Designing a nanobody against a lipocalin-like protein

The target is a lipocalin-like domain-containing protein from Bacteroidales: MKKIPTTGALLLLLWSCGGMSRQAKEIAGDYYNVQLSSELPVLELKKDGTSVVRNIAPDVLVMEVDGTWEIQGDSLIIVNDLNRKRLKGDTAIAGDIAPRIARKISSHDAHSITLSKDNIDYMYIRHHKESEK

The starting nanobody, numbered sequentially along its chain, is: EVQLVESGGGLVQAGGSLRLSCAASGFTVSDYIMTWYRQAPGKEREWVAAISIDGIIRYADSVKGRFTISRDNSKNTVYLQMNSLKPEDTAVYYCNVAGGIRNIDTNFYWGQGTQVTVSS

Every structure and outcome here is a computed prediction, not an experimental measurement.

Do I to V at position 53 (CDR2) and R to Q at position 102 (CDR3) improve predicted binding over the starting design, our first baseline? No, the variant performs on par, and the baseline stays. Neither side chain at 53 touches the target steadily. Binder Q102 gives up arginine's backbone hydrogen bond with target D96, which therefore seems dispensable.

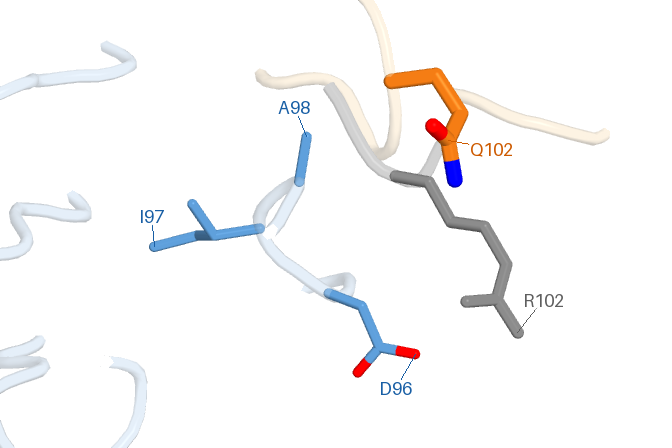
R to Q at position 102 near target D96, I97 and A98, with the old side chain gray, the new one orange and target residues blue. Only one of the repeated predictions is pictured each time, with dashes for its possible hydrogen bonds; a bond that most other predictions lack is treated as absent in the text.

What is the expected outcome of I to K at position 56 (CDR2) with D to G at position 105 (CDR3)? Probably diminished binding, so the baseline stands. Binder I56 rests against target I93, and binder D105 forms salt bridges with target R103 and K117. The variant has no reliable pose; adding charge at a hydrophobic contact or removing the acid could be responsible.

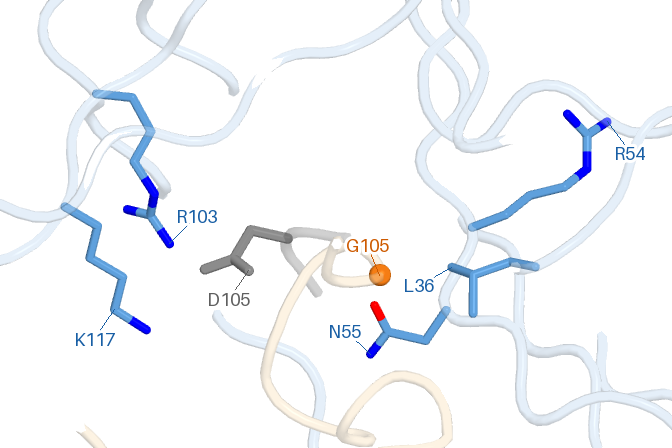
D to G at position 105, laid onto the earlier pose, near target R103 and K117.

If the binder carried I to F at position 56 and I to K at position 104 (CDR3), would its predicted binding strengthen? No, it would weaken greatly, and both are dropped. Binder I104 lies against target V53 and I101, a greasy surface ill suited to lysine, while phenylalanine may crowd target I93. With no dependable pose, these remain inferences.

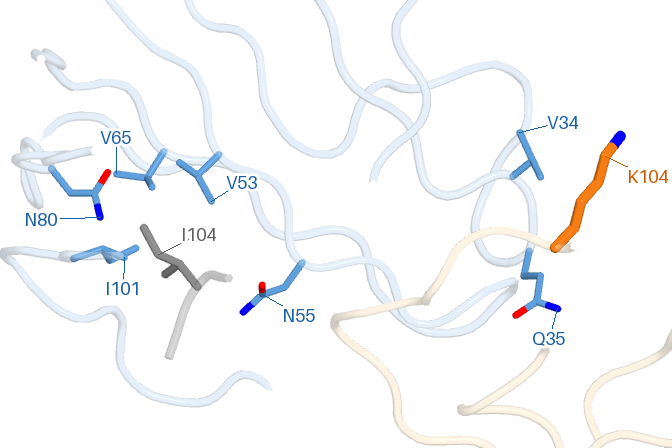
I to K at position 104, laid onto the earlier pose, near target V53 and I101.

Do I to L at position 33 (CDR1) and R to S at position 102 reduce the binder's modelled hold? No, the hold becomes firmer, and this is the new baseline. Binder L33 meets target I93 as isoleucine did, while binder S102 loses the bond to target D96 and only grazes that loop. Binder R58 gains contact with target I93, but it also did so in the first trial, so the contacts do not explain the gain.

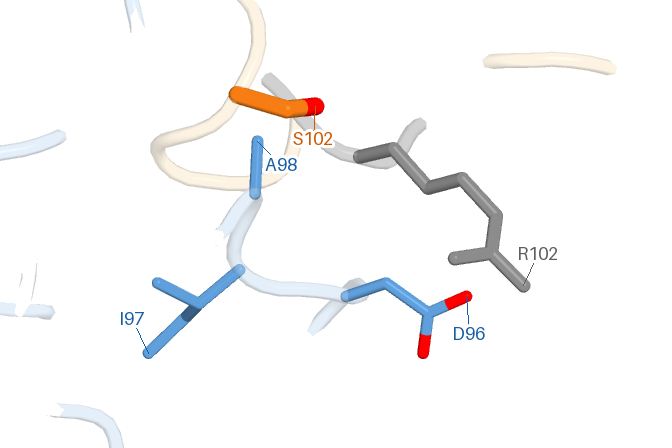
R to S at position 102 near target D96, I97 and A98.

Would you keep I to Y at position 56 with D to E at position 105? Drop them; predicted binding suffers badly, and no convincing pose emerges. In the baseline, binder D105 pairs with target R103 and hydrogen-bonds to target Y124. Glutamate keeps the charge but may overreach, and tyrosine may be too bulky beside target I93.

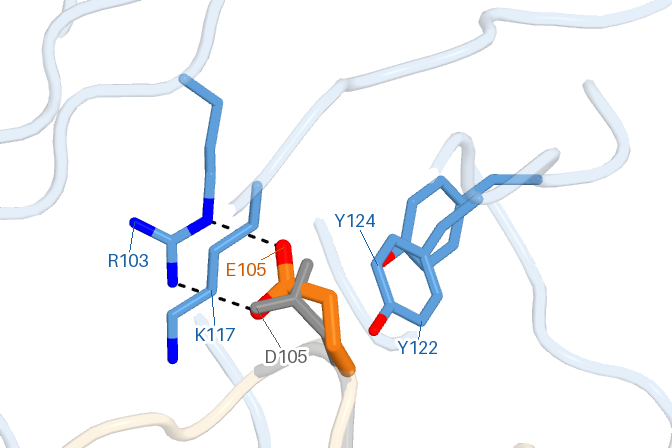
D to E at position 105 near target R103, K117, Y122 and Y124.

Do S to E at position 102 and N to W at position 107 (CDR3) make a poorer predicted binder? No, an equivalent one, so the baseline remains. Binder E102 forms a salt bridge with target R103, and the contact at binder position 107 moves from target L36 to Y122. An attractive new contact need not bring a net gain.

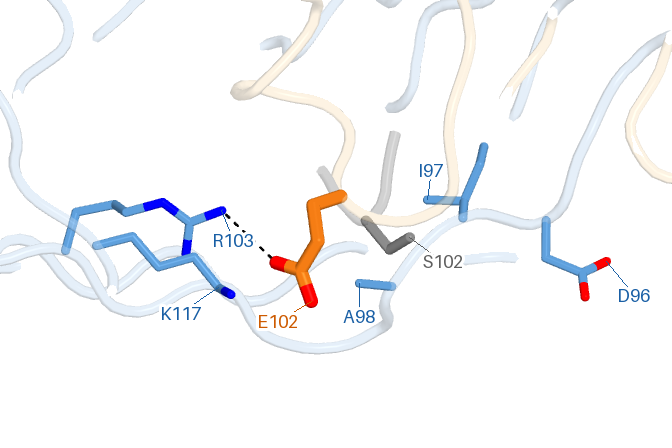
S to E at position 102 near target A98, R103 and K117.

Are L to F at position 33 and S to N at position 102 an improvement or a regression in predicted binding? A regression, and neither is kept. Binder L33 sits against target I93, where a rigid ring may fit poorly, whereas binder S102 has little contact to lose. The variant's pose is too uncertain to separate the effects.

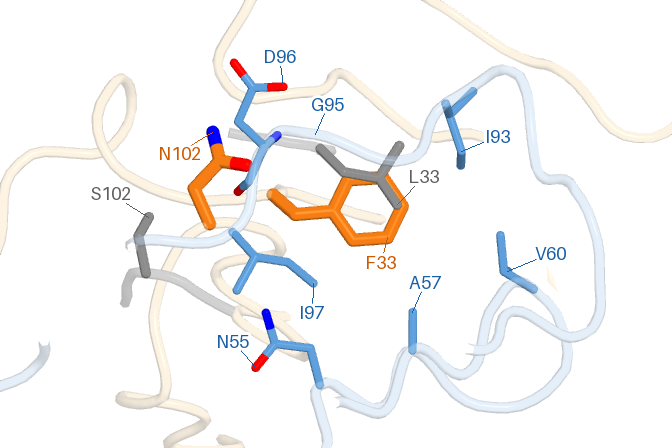
S to N at position 102 and L to F at position 33, near target N55, I93 and D96.

What should we expect from L to I at position 33 with F to N at position 108 (CDR3)? Probably unchanged binding, leaving the baseline in place. Binder I33 still meets target I93. Binder N108 loses phenylalanine's contact with target N33, but binder Y109 takes it up, perhaps making the ring at 108 unnecessary.

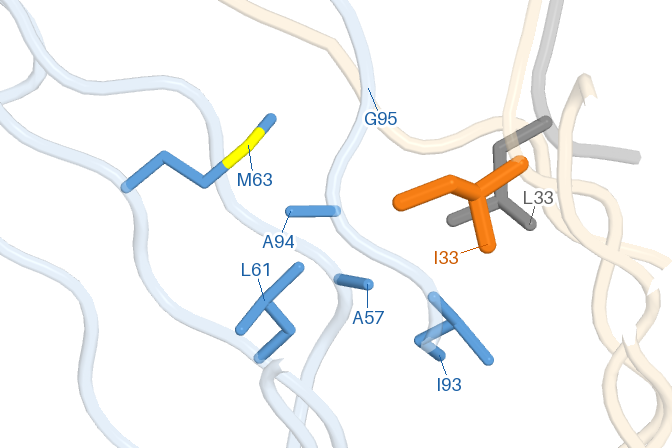
L to I at position 33 near target A57, L61 and I93.

Would L to V at position 33 and G to I at position 100 (CDR3) strengthen modelled binding? No, it would weaken instead, so both are discarded. The backbone of binder G100 hydrogen-bonds to target N55, and a branched side chain could disturb that close approach. Valine may also fall short of target I93, though no trustworthy pose confirms either idea.

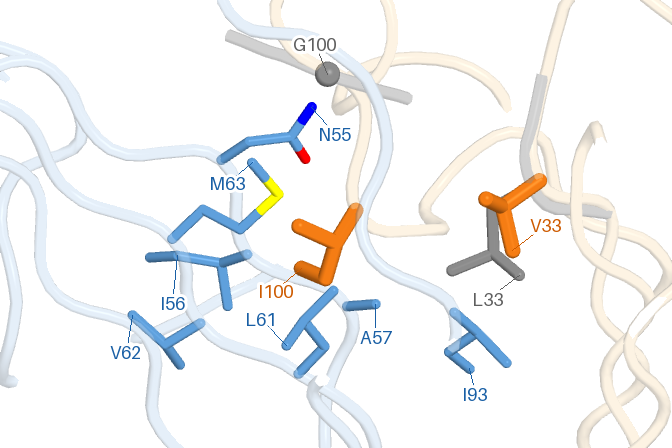
G to I at position 100 and L to V at position 33, laid onto the earlier pose, near target N55, I56 and I93.

Do S to E at position 52 (CDR2) and N to W at position 103 (CDR3) loosen the predicted hold? Yes, severely, and the baseline stands. Binder S52 nestles against target I93, while binder N103 brushes target N55, R103 and K117. The variant finds no settled pose, possibly because one or both larger side chains lack room.

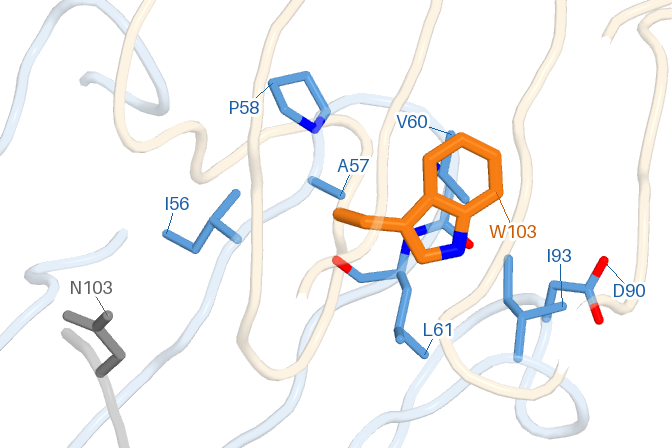
N to W at position 103, laid onto the earlier pose, with target A57, P58, V60 and I93 drawn.

Would you keep S to L at position 102 with F to D at position 108? Keep them; predicted binding improves, giving a new baseline. Where serine made only glancing contact, binder L102 settles against target V53, R54, N55, M63, V65 and I97, a largely hydrophobic patch that suits leucine. Binder D108 only skims target Q35, and binder Y109 again takes over at target N33. Either replacement may contribute.

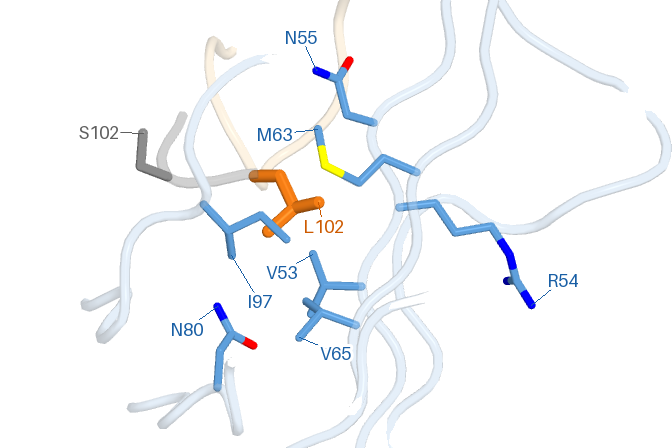
S to L at position 102 near target V53, M63, V65 and I97.

Do I to T at position 57 (CDR2) and L to S at position 102 make a poorer predicted binder? No, a better one, which becomes the baseline. Binder position 57 has no steady target contact before or after. Binder S102 trades leucine's broad packing for a hydrogen bond to target N55 and contact with target I101. Since both directions of the swap at 102 accompany gains, the partner replacements may matter, and the contacts leave this unresolved.

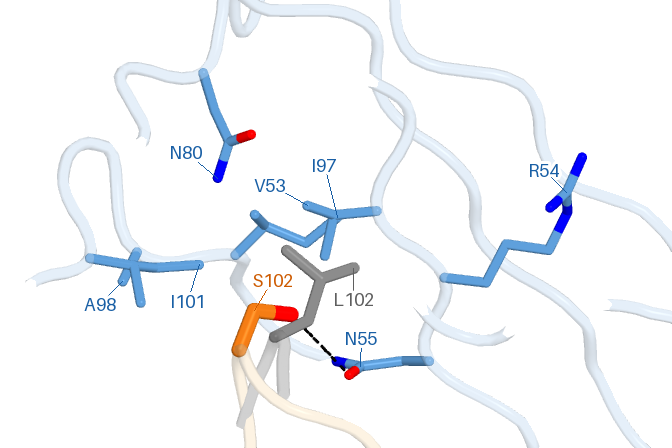
L to S at position 102 near target V53, N55 and I101.

For predicted binding, are S to F at position 52 and N to R at position 103 an improvement or a regression? A large regression, with no credible pose, so neither carries forward. Binder S52 touches target I93, and binder N103 now lies against target N55. Enlarging both positions again goes badly, which suggests tight space at one at least.

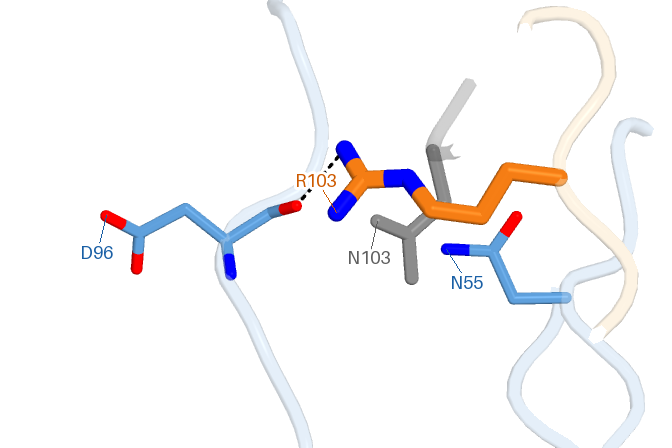
N to R at position 103 near target N55 and D96.

What is the expected outcome of I to P at position 101 (CDR3) with S to D at position 102? Probably much diminished binding, so the baseline stays. Binder I101 contacts target L43, V53, I101 and R103, with a backbone hydrogen bond to the last. Proline, which lacks a backbone NH, loses these contacts. Binder D102 gains salt bridges to target R103 and K117, but the pose shifts and binder G99 loses its backbone bond with target I56, apparently outweighing them.

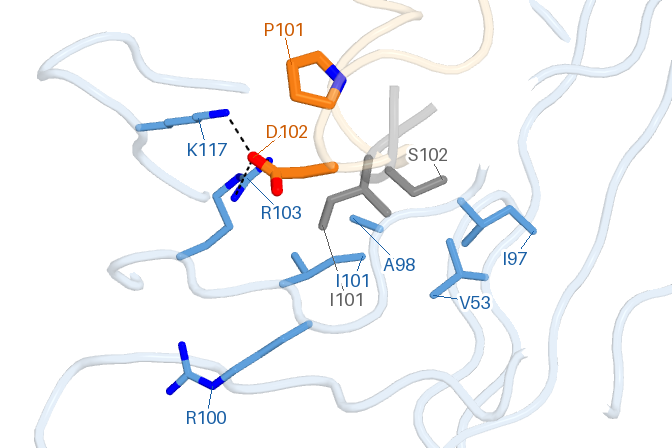
S to D at position 102 and I to P at position 101, near target V53, I101, R103 and K117.

If the binder carried A to L at position 98 (CDR3) and D to N at position 108, would its predicted binding get stronger? Yes, and both enter the baseline. Alanine reached only target A57, whereas binder L98 also meets target N55, I56 and L61. Binder N108, like aspartate, scarcely reaches target Q35, though binder W110 gains a backbone hydrogen bond there. Fuller hydrophobic packing is a plausible cause, but the replacements are not tested separately.

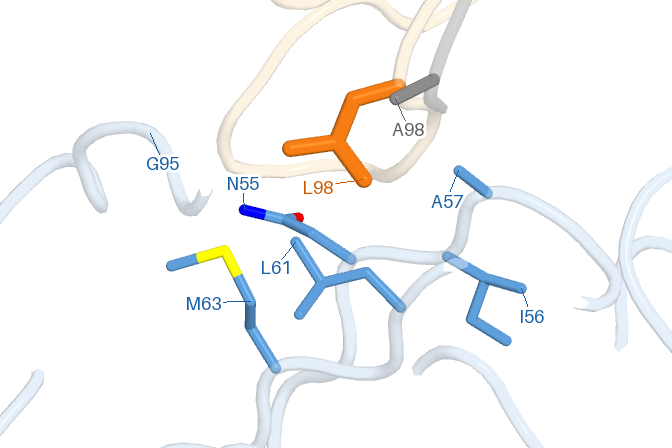
A to L at position 98 near target N55, I56, A57 and L61.

The best design carries L33, T57, L98, S102 and N108. It has a confidently modelled interface and is predicted to bind far better than the start: EVQLVESGGGLVQAGGSLRLSCAASGFTVSDYLMTWYRQAPGKEREWVAAISIDGITRYADSVKGRFTISRDNSKNTVYLQMNSLKPEDTAVYYCNVLGGISNIDTNNYWGQGTQVTVSS

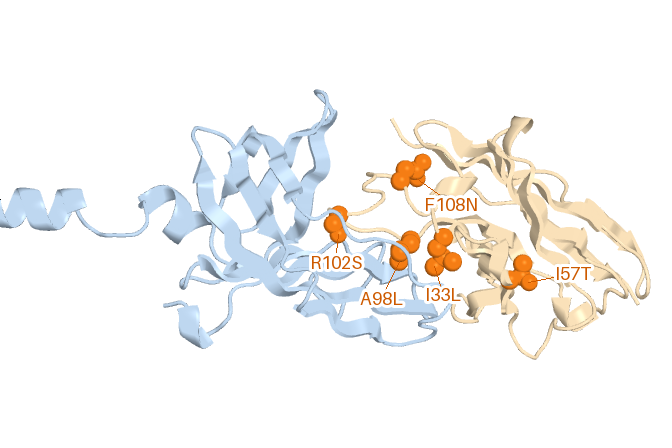
The final complex, with the target pale blue, the binder pale orange and side chains that differ from the start as orange spheres.

What does this target want? The predictions favor compact side chains around its I93: leucine or isoleucine at binder position 33, serine at 52 and isoleucine at 56, with binder R58 pairing with target D90. Binder framework residues Y37 and W47 cover target P58 and V60.

Along the target's strands, they favor leucine at binder position 98, glycines at 99 and 100, hydrophobic isoleucines at 101 and 104, asparagine at 103, and a short aspartate at 105 beside target Y122 and Y124. Binder N107, Y109 and W110 hydrogen-bond to target Q35. Binder position 102 accepts serine or leucine, and 108 needs no aromatic ring.

The predictions argue against bulky or charged replacements around target I93, branching at binder position 100, proline at 101, and salt bridges bought at the cost of backbone bonds. Because every trial pairs replacements, these preferences remain inferences.